Biochemist: The target is a bacterial DUF1904 domain-containing protein: MPHLRFRAVPLDTLQQLSGPLLVDLCELTGGKPEFVTMERVESCWIRNGEPEAGFPFVELHWFARPQEMQDAAARLITRHLKQLLGDQTYVVVQVIPMVKSAYYSNGEHY

The starting binder is an antibody Fv, numbered sequentially along each chain: VH: QVQLVQSGAEVKKPGASVKVSCKASGYTYTSSYLNWMRQAPGQGLEWMGWINFFYGNKKYADKFQGRVTFTLDTSISTAYMELSRLRSDDTAVYYCAREHLYYEALAYWGQGTLVTVSS VL: DVVMTQSPLSLPVTLGQPASISCRSSQSLLSSNSFNDFHWYLQKPGQSPQLLIYKVSKRDSGVPDRFSGSGSGTDFTLKISRVEAEDVGVYYCMQAAQSPPTFGQGTKLEIK

Folding the sequences together gives this model.
Amino acid sequence: MPHLRFRAVPLDTLQQLSGPLLVDLCELTGGKPEFVTMERVESCWIRNGEPEAGFPFVELHWFARPQEMQDAAARLITRHLKQLLGDQTYVVVQVIPMVKSAYYSNGEHY
Amino acid sequence: QVQLVQSGAEVKKPGASVKVSCKASGYTYTSSYLNWMRQAPGQGLEWMGWINFFYGNKKYADKFQGRVTFTLDTSISTAYMELSRLRSDDTAVYYCAREHLYYEALAYWGQGTLVTVSS
Amino acid sequence: DVVMTQSPLSLPVTLGQPASISCRSSQSLLSSNSFNDFHWYLQKPGQSPQLLIYKVSKRDSGVPDRFSGSGSGTDFTLKISRVEAEDVGVYYCMQAAQSPPTFGQGTKLEIK
Repeated sequence: MPHLRFRAVPLDTLQQLSGPLLVDLCELTGGKPEFVTMERVESCWIRNGEPEAGFPFVELHWFARPQEMQDAAARLITRHLKQLLGDQTYVVVQVIPMVKSAYYSNGEHY
Repeated sequence: QVQLVQSGAEVKKPGASVKVSCKASGYTYTSSYLNWMRQAPGQGLEWMGWINFFYGNKKYADKFQGRVTFTLDTSISTAYMELSRLRSDDTAVYYCAREHLYYEALAYWGQGTLVTVSS
Repeated sequence: DVVMTQSPLSLPVTLGQPASISCRSSQSLLSSNSFNDFHWYLQKPGQSPQLLIYKVSKRDSGVPDRFSGSGSGTDFTLKISRVEAEDVGVYYCMQAAQSPPTFGQGTKLEIK
């Protein structure tokens, strides 16, 4: 059940990458596309008391996977963003492992 | 299985252009770069640039900027490298290679295309 | 550009004996976020290059365990614990830690 939350990424950028990123993530994990979700999170970044643009910050929430797969997922996300925003774009991907017994869908956990 | 199959050998005259094709079979990650290299007779490998199959973003090595063009026909999973204004020192085997997503290393290589430039 | 310098350029080896190939970069790769994007390739006679070692020390699928890689920064080494006849070819190091990617000039391994 991978869930991606994107901060400081333009909506049109997410609309463009969501399809091809979904394909890559499903090929990487063997998972089904209907189990991958993505959202844009509105955020206001602050530096020295002032608003700033921020940089693409992505949370990947998923049930824990081997380190090599996690590394590949983070690189996938980063590449898709850099392709659309420019190679010099600073991108952070934070992977957040979920616990199956704490993940409820329609009242039932895994 | 991922495979890269290149077009056949070519003989060209100085001043002409050559277009080498590279057809991918198997899954191609949409974030993947297809790299182009060449190898002159008895020499080492030289990186020429890359193209992304999905977005079409590309980078040319400075040495080839202005003479090389990378293109795609995504409907047949084929990339092309065109090198113009050929010189005799462009005689080489030209390779396409694609990275493995897990490794980000060039894990899949085409068989190579010999381009001979002679009068 | 980062220049990759291999040593030796020619490596005649007796079957069953160890071999070692050195690759040195003109700049430390540690200054890159992709600092371990350093790989070894083998080009057997008449063939295209094939990935041997990726990310400094990891063997590609199907590569025998007699091959090992090590190093960091500017100094990298490929070792073959016991050379076999199928190991003949030209070995290339490659860095992709800094743009543009660059290859070493190659080390030709031959059986004595």

Where do they meet?

Structural biologist: On a helical surface that includes target residues P20 to L28 and E68 to L84. It mixes acidic D24, E27 and E68 with basic R75 and R79 and nonpolar L28, M69 and L76. The VH loops supply most of the contact. Binder residues carry a VH or VL label here; unlabelled ones are the target's. All structures and binding outcomes are computer predictions, not measurements.

Biochemist: What does VH T30V+S31E do?

Structural biologist: Both original hydroxyls hydrogen-bond to D24, and VH T30 also bonds to H80 and the P20 backbone. The variant comes out far behind the start in the prediction, with no reliable placement on the target. Losing the hydroxyls and putting an acid beside D24 may both hurt.

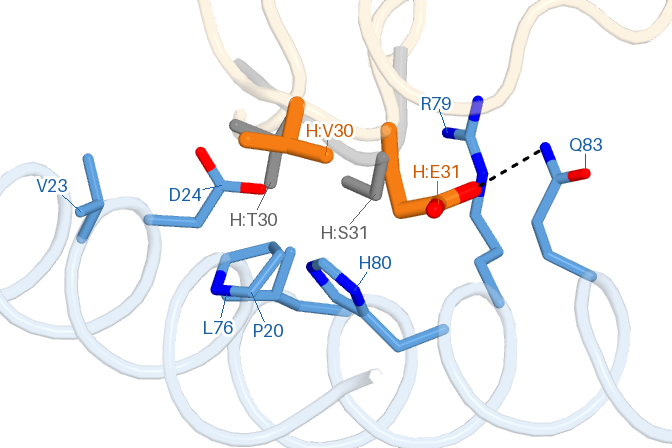
VH T30V+S31E near target P20, D24, R79 and H80, with old side chains gray, new ones orange and target residues blue. These views use one predicted model apiece and draw its polar contacts as dashes; the text counts only contacts that most of the models share.

Biochemist: And VH S32E+E99Q?

Structural biologist: VH S32 only grazes R79, while VH E99 forms a salt bridge with it. The prediction puts this pair far behind the start and leaves its position uncertain. Perhaps an acid at VH 32 cannot replace the original bridge.

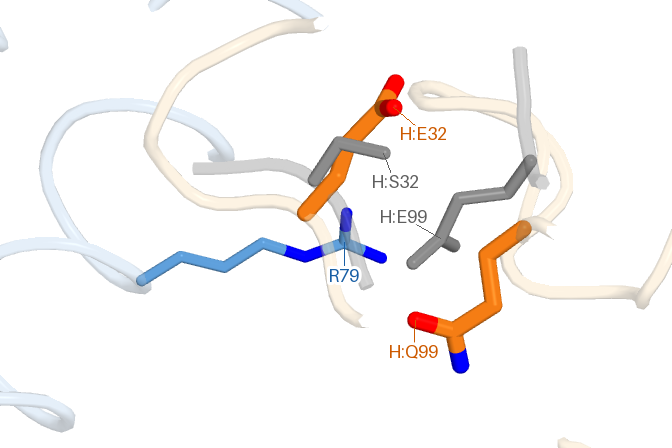
VH S32E+E99Q beside target R79.

Biochemist: What about VH S31R alone?

Structural biologist: That serine hydrogen-bonds to D24 and nestles against R79 and H80. Arginine comes out far behind in the prediction. Its contacts cannot be trusted, but a long, positive side chain probably fits poorly in a tight spot next to R79.

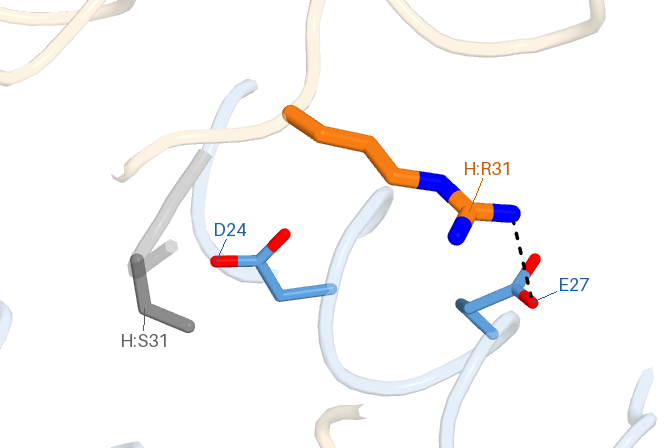
VH S31R with target D24 and E27, the old binder overlaid on the new pose.

Biochemist: How does VH S32N+L101V+Y102W fare?

Structural biologist: VH S32 skims R79, and VH L101 touches L76. VH Y102 lies against L28, E68 and M69 and hydrogen-bonds to the L28 backbone. The variant falls far behind in the prediction, without a dependable pose. Tryptophan may be too bulky, though the changes cannot be separated.

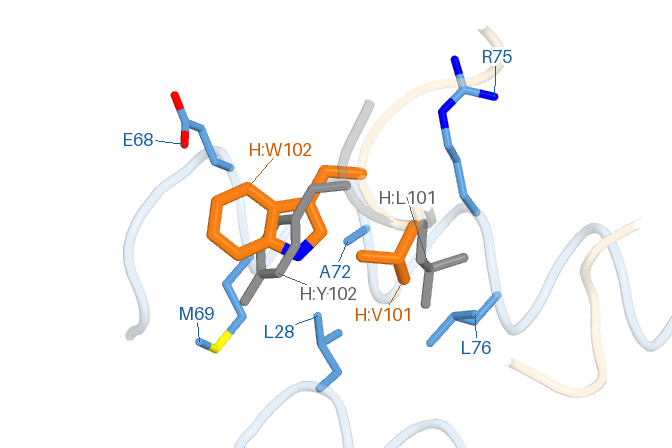
VH L101V and VH Y102W among target L28, E68, M69 and L76.

Biochemist: What happens with VH Y29N+N57Y+Y103S?

Structural biologist: VH Y29 rests on E27, VH N57 hydrogen-bonds to the Q83 backbone, and VH Y103 brushes R75. This also comes out far behind in the prediction. No convincing arrangement emerges, so the cause is unclear.

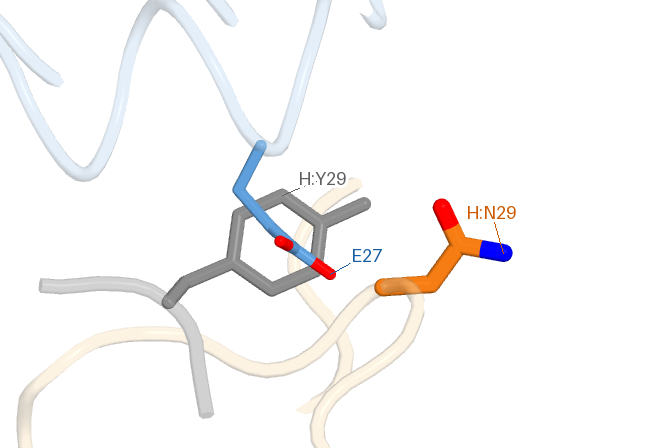
VH Y29N near target E27, the old binder overlaid on the new pose.

Biochemist: And VH Y33H+N57E+Y102W?

Structural biologist: VH Y33 contacts R79 and Q83, VH N57 bonds to the Q83 backbone, and VH Y102 covers L28, E68 and M69. In the prediction the variant lands far behind, its placement unresolved. Both variants with VH Y102W fare badly, which casts suspicion on tryptophan without isolating it.

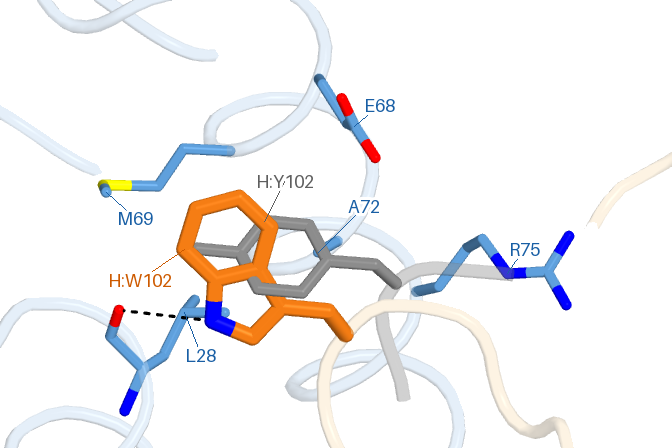
VH Y102W with target L28, E68, M69, A72 and R75.

Biochemist: What about VH T30D+Y33F?

Structural biologist: VH T30 bonds to P20, D24 and H80, while VH Y33 leans on R79 and Q83. The pair comes out behind the start in the prediction. The pose is doubtful, but repulsion between the new aspartate and D24 is plausible.

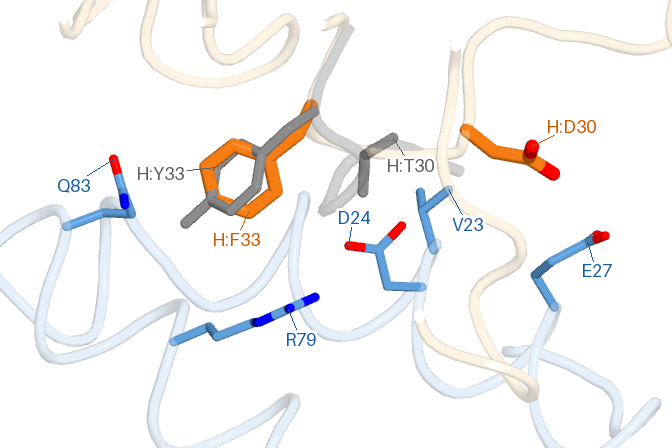
VH T30D+Y33F near target D24, E27, R79 and Q83, the old binder overlaid on the new pose.

Biochemist: How about VH Y27N+Y29F?

Structural biologist: Both tyrosines touch E27, and VH Y27 also meets V23 and hydrogen-bonds to D24. The prediction places this variant behind. VH F29 still touches E27, but VH N27 hardly reaches it. VH L101 gains contact with D24, while VH Y102 loses its backbone bond to R75. Shrinking VH 27 may be the main cost.

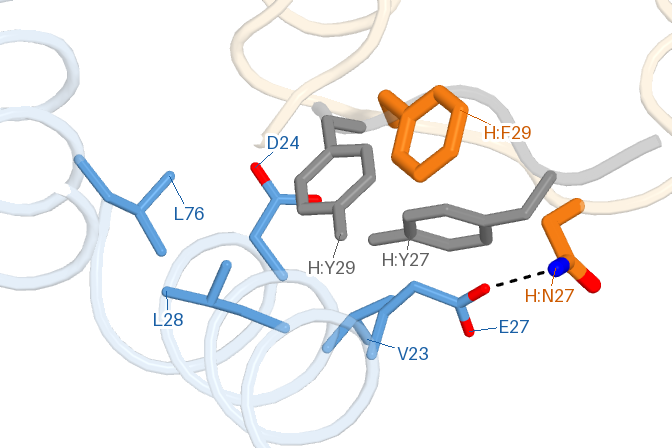
VH Y27N+Y29F beside target V23, D24 and E27.

Biochemist: What does VL Y54F do?

Structural biologist: This framework tyrosine hydrogen-bonds to E68. The variant comes out about level in the prediction, so the start remains the best design so far. Phenylalanine makes no lasting target contact, suggesting that the bond contributes little.

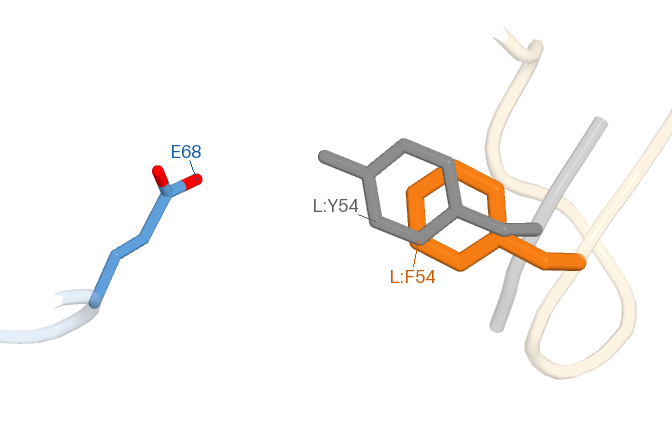
VL Y54F near target E68.

Biochemist: And VH N52T?

Structural biologist: The asparagine sits against Q83. Threonine comes out ahead in the prediction, giving a new best design so far. It still touches Q83, and the differences appear elsewhere: VH Y29 leaves E27 to meet L76 and hydrogen-bond to R79, VH T30 gains V23, and VH S31 stops resting against R79. The branched side chain may help the neighbouring loop settle differently.

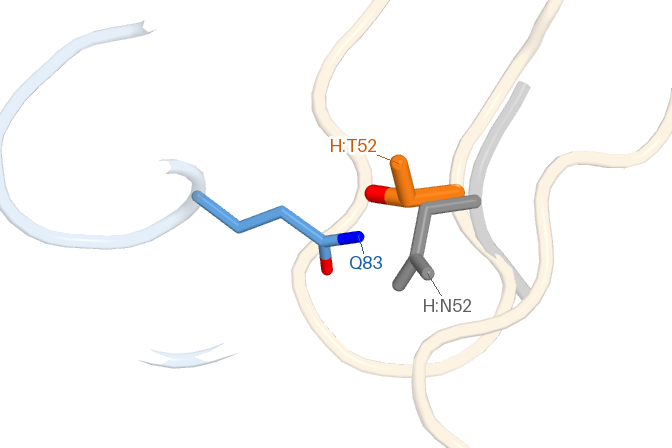
VH N52T beside target Q83.

Biochemist: On that background, what about VH Y33F+L101N?

Structural biologist: Here VH Y33 touches R79, and VH L101 lies across E27, L28 and L76. The pair comes out behind the best design so far in the prediction. VH F33 contacts Q83 instead, VH N101 has no steady partner, and VH Y29 loses its bond to R79. A polar amide probably suits the target's two leucines poorly.

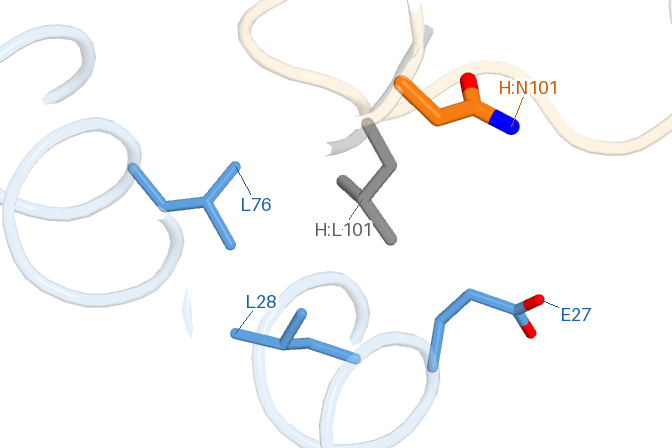
VH L101N with target E27, L28 and L76.

Biochemist: How does VH Y102L+E104F fare?

Structural biologist: VH Y102 covers L28, E68 and M69, with a backbone bond to R75. VH E104 forms salt bridges with R75 and R79. In the prediction this variant comes out ahead, and both changes are carried forward. VH L102 covers the same patch without the backbone bond, while VH F104 spreads over A72, R75, L76 and R79. VL F35 now touches R75, and salt bridges link VL D37 to R75 and VL K58 to E68. Although VH T28 and VH Y29 lose contacts, broader nonpolar contact and the VL charge pairs may more than repay the losses.

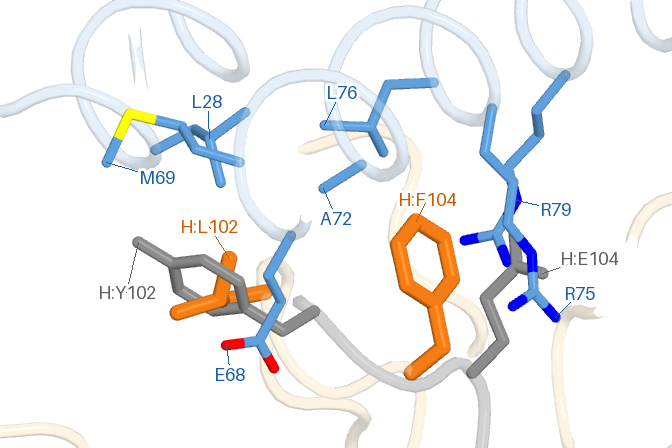
VH Y102L+E104F among target L28, E68, M69, A72, R75, L76 and R79.

Biochemist: What happens with VH F54L?

Structural biologist: The ring rests on P20. The prediction has leucine roughly level, so phenylalanine stays. Leucine also meets P20, while VH T30 gains a bond to D24 and VH Y55 loses touch with P20. Either nonpolar side chain seems adequate.

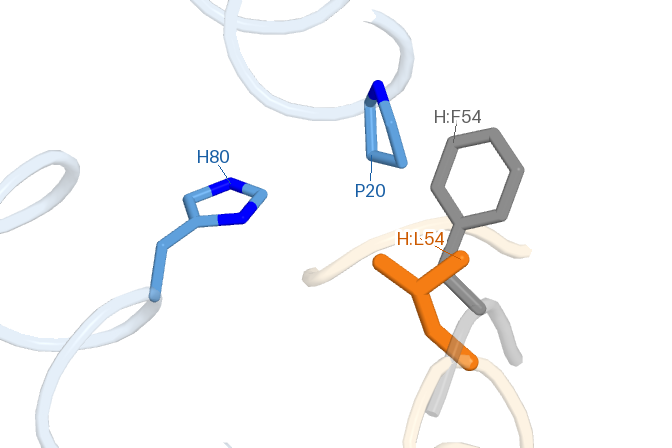
VH F54L near target P20 and H80.

Biochemist: And VH Y33F + VH Y55F + VL D37Y?

Structural biologist: VH Y33 touches R79. VH Y55 lies against P20, H80, Q83 and L84 and hydrogen-bonds to H80, and VL D37 pairs with R75. This variant comes out far behind the best design so far in the prediction. The binder shifts: VH F55 meets G19 and P20, VH F33 meets R79, H80 and Q83, and VL Y37 touches R75 without a salt bridge. VH S31 also loses a bond to D24. Removing several polar anchors together probably lets the binder slide.

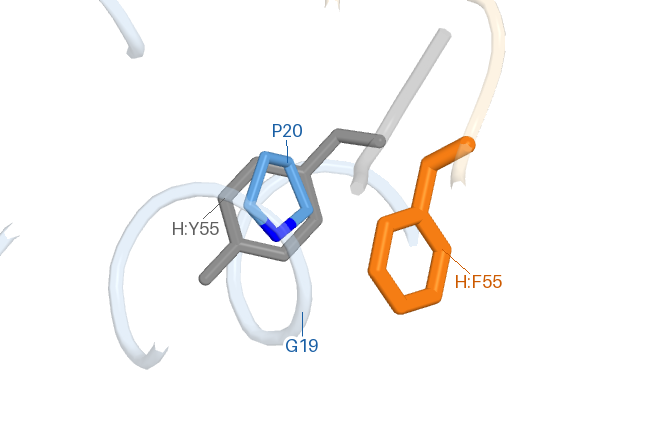
VH Y55F with target G19 and P20, the old binder overlaid on the new pose.

Biochemist: What about VH Y33S + VH L101I + VL V56I?

Structural biologist: VH Y33 contacts R79, VH L101 contacts D24, E27 and L76, and VL V56 has no regular target partner. The variant comes out ahead in the prediction and becomes the best design so far. VH I101 keeps those neighbours and adds L28, VH S33 only skims R79, and VL I56 remains uninvolved. VH Y29 regains D24 and L76. Isoleucine may fit better, or serine may free up room, but no change can be credited alone.

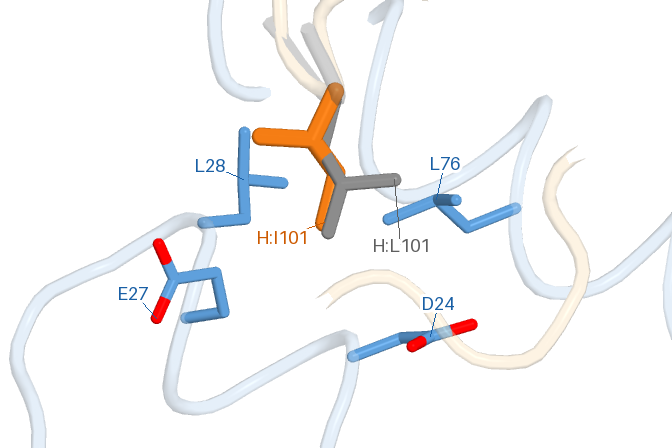
VH L101I among target D24, E27, L28 and L76.

Biochemist: What does VH N57H do?

Structural biologist: The asparagine touches Q83 and hydrogen-bonds to its backbone. Histidine comes out behind in the prediction and is not kept. It preserves both interactions, with only minor differences elsewhere, so the contacts do not explain the result.

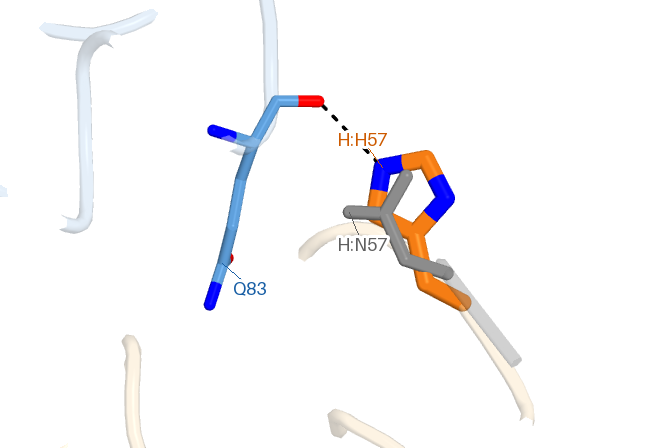
VH N57H beside target Q83.

Biochemist: Which design is best overall?

Structural biologist: The one carrying VH Y33S+N52T+L101I+Y102L+E104F and VL V56I. It comes out far ahead of the start in the prediction, with a confidently modelled interface.

Its sequence is: VH: QVQLVQSGAEVKKPGASVKVSCKASGYTYTSSSLNWMRQAPGQGLEWMGWITFFYGNKKYADKFQGRVTFTLDTSISTAYMELSRLRSDDTAVYYCAREHILYFALAYWGQGTLVTVSS VL: DVVMTQSPLSLPVTLGQPASISCRSSQSLLSSNSFNDFHWYLQKPGQSPQLLIYKISKRDSGVPDRFSGSGSGTDFTLKISRVEAEDVGVYYCMQAAQSPPTFGQGTKLEIK

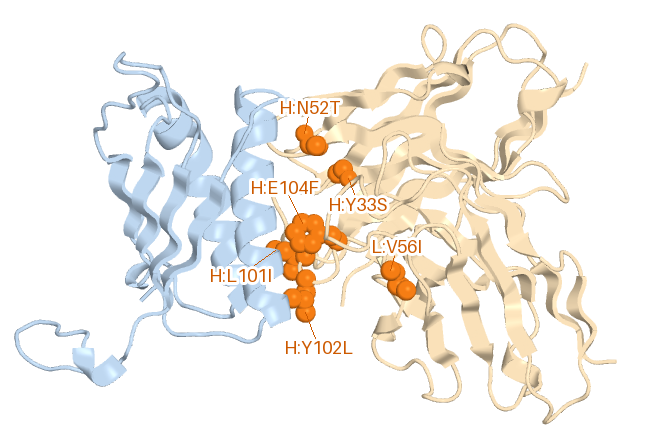
The whole final complex, with the target pale blue, the binder pale orange and side chains that differ from the start as orange spheres.

Biochemist: So what does this target want from a binder?

Structural biologist: The predictions favor small hydroxyl side chains at VH 30 and 31, bonding to D24 and H80, beside a nonpolar stretch of VH I101, VH L102 and VH F104 covering L28, M69, A72 and L76. Charge pairs surround it: VH E99 with R79, VL D37 with R75 and VL K58 with E68. Around H80 and Q83, the favored design has VH T52, VH Y55 and VH N57. VH 54 accepts phenylalanine or leucine against P20, VH 33 need not be aromatic, and the VL Y54 hydroxyl looks dispensable in the starting design.

The predictions argue directly against arginine at VH 31 and histidine at VH 57. Less certainly, since these changes come in groups, they discourage acids facing D24, asparagine at VH 101, tryptophan at VH 102, and stripping the polar groups from VH Y55 and VL D37.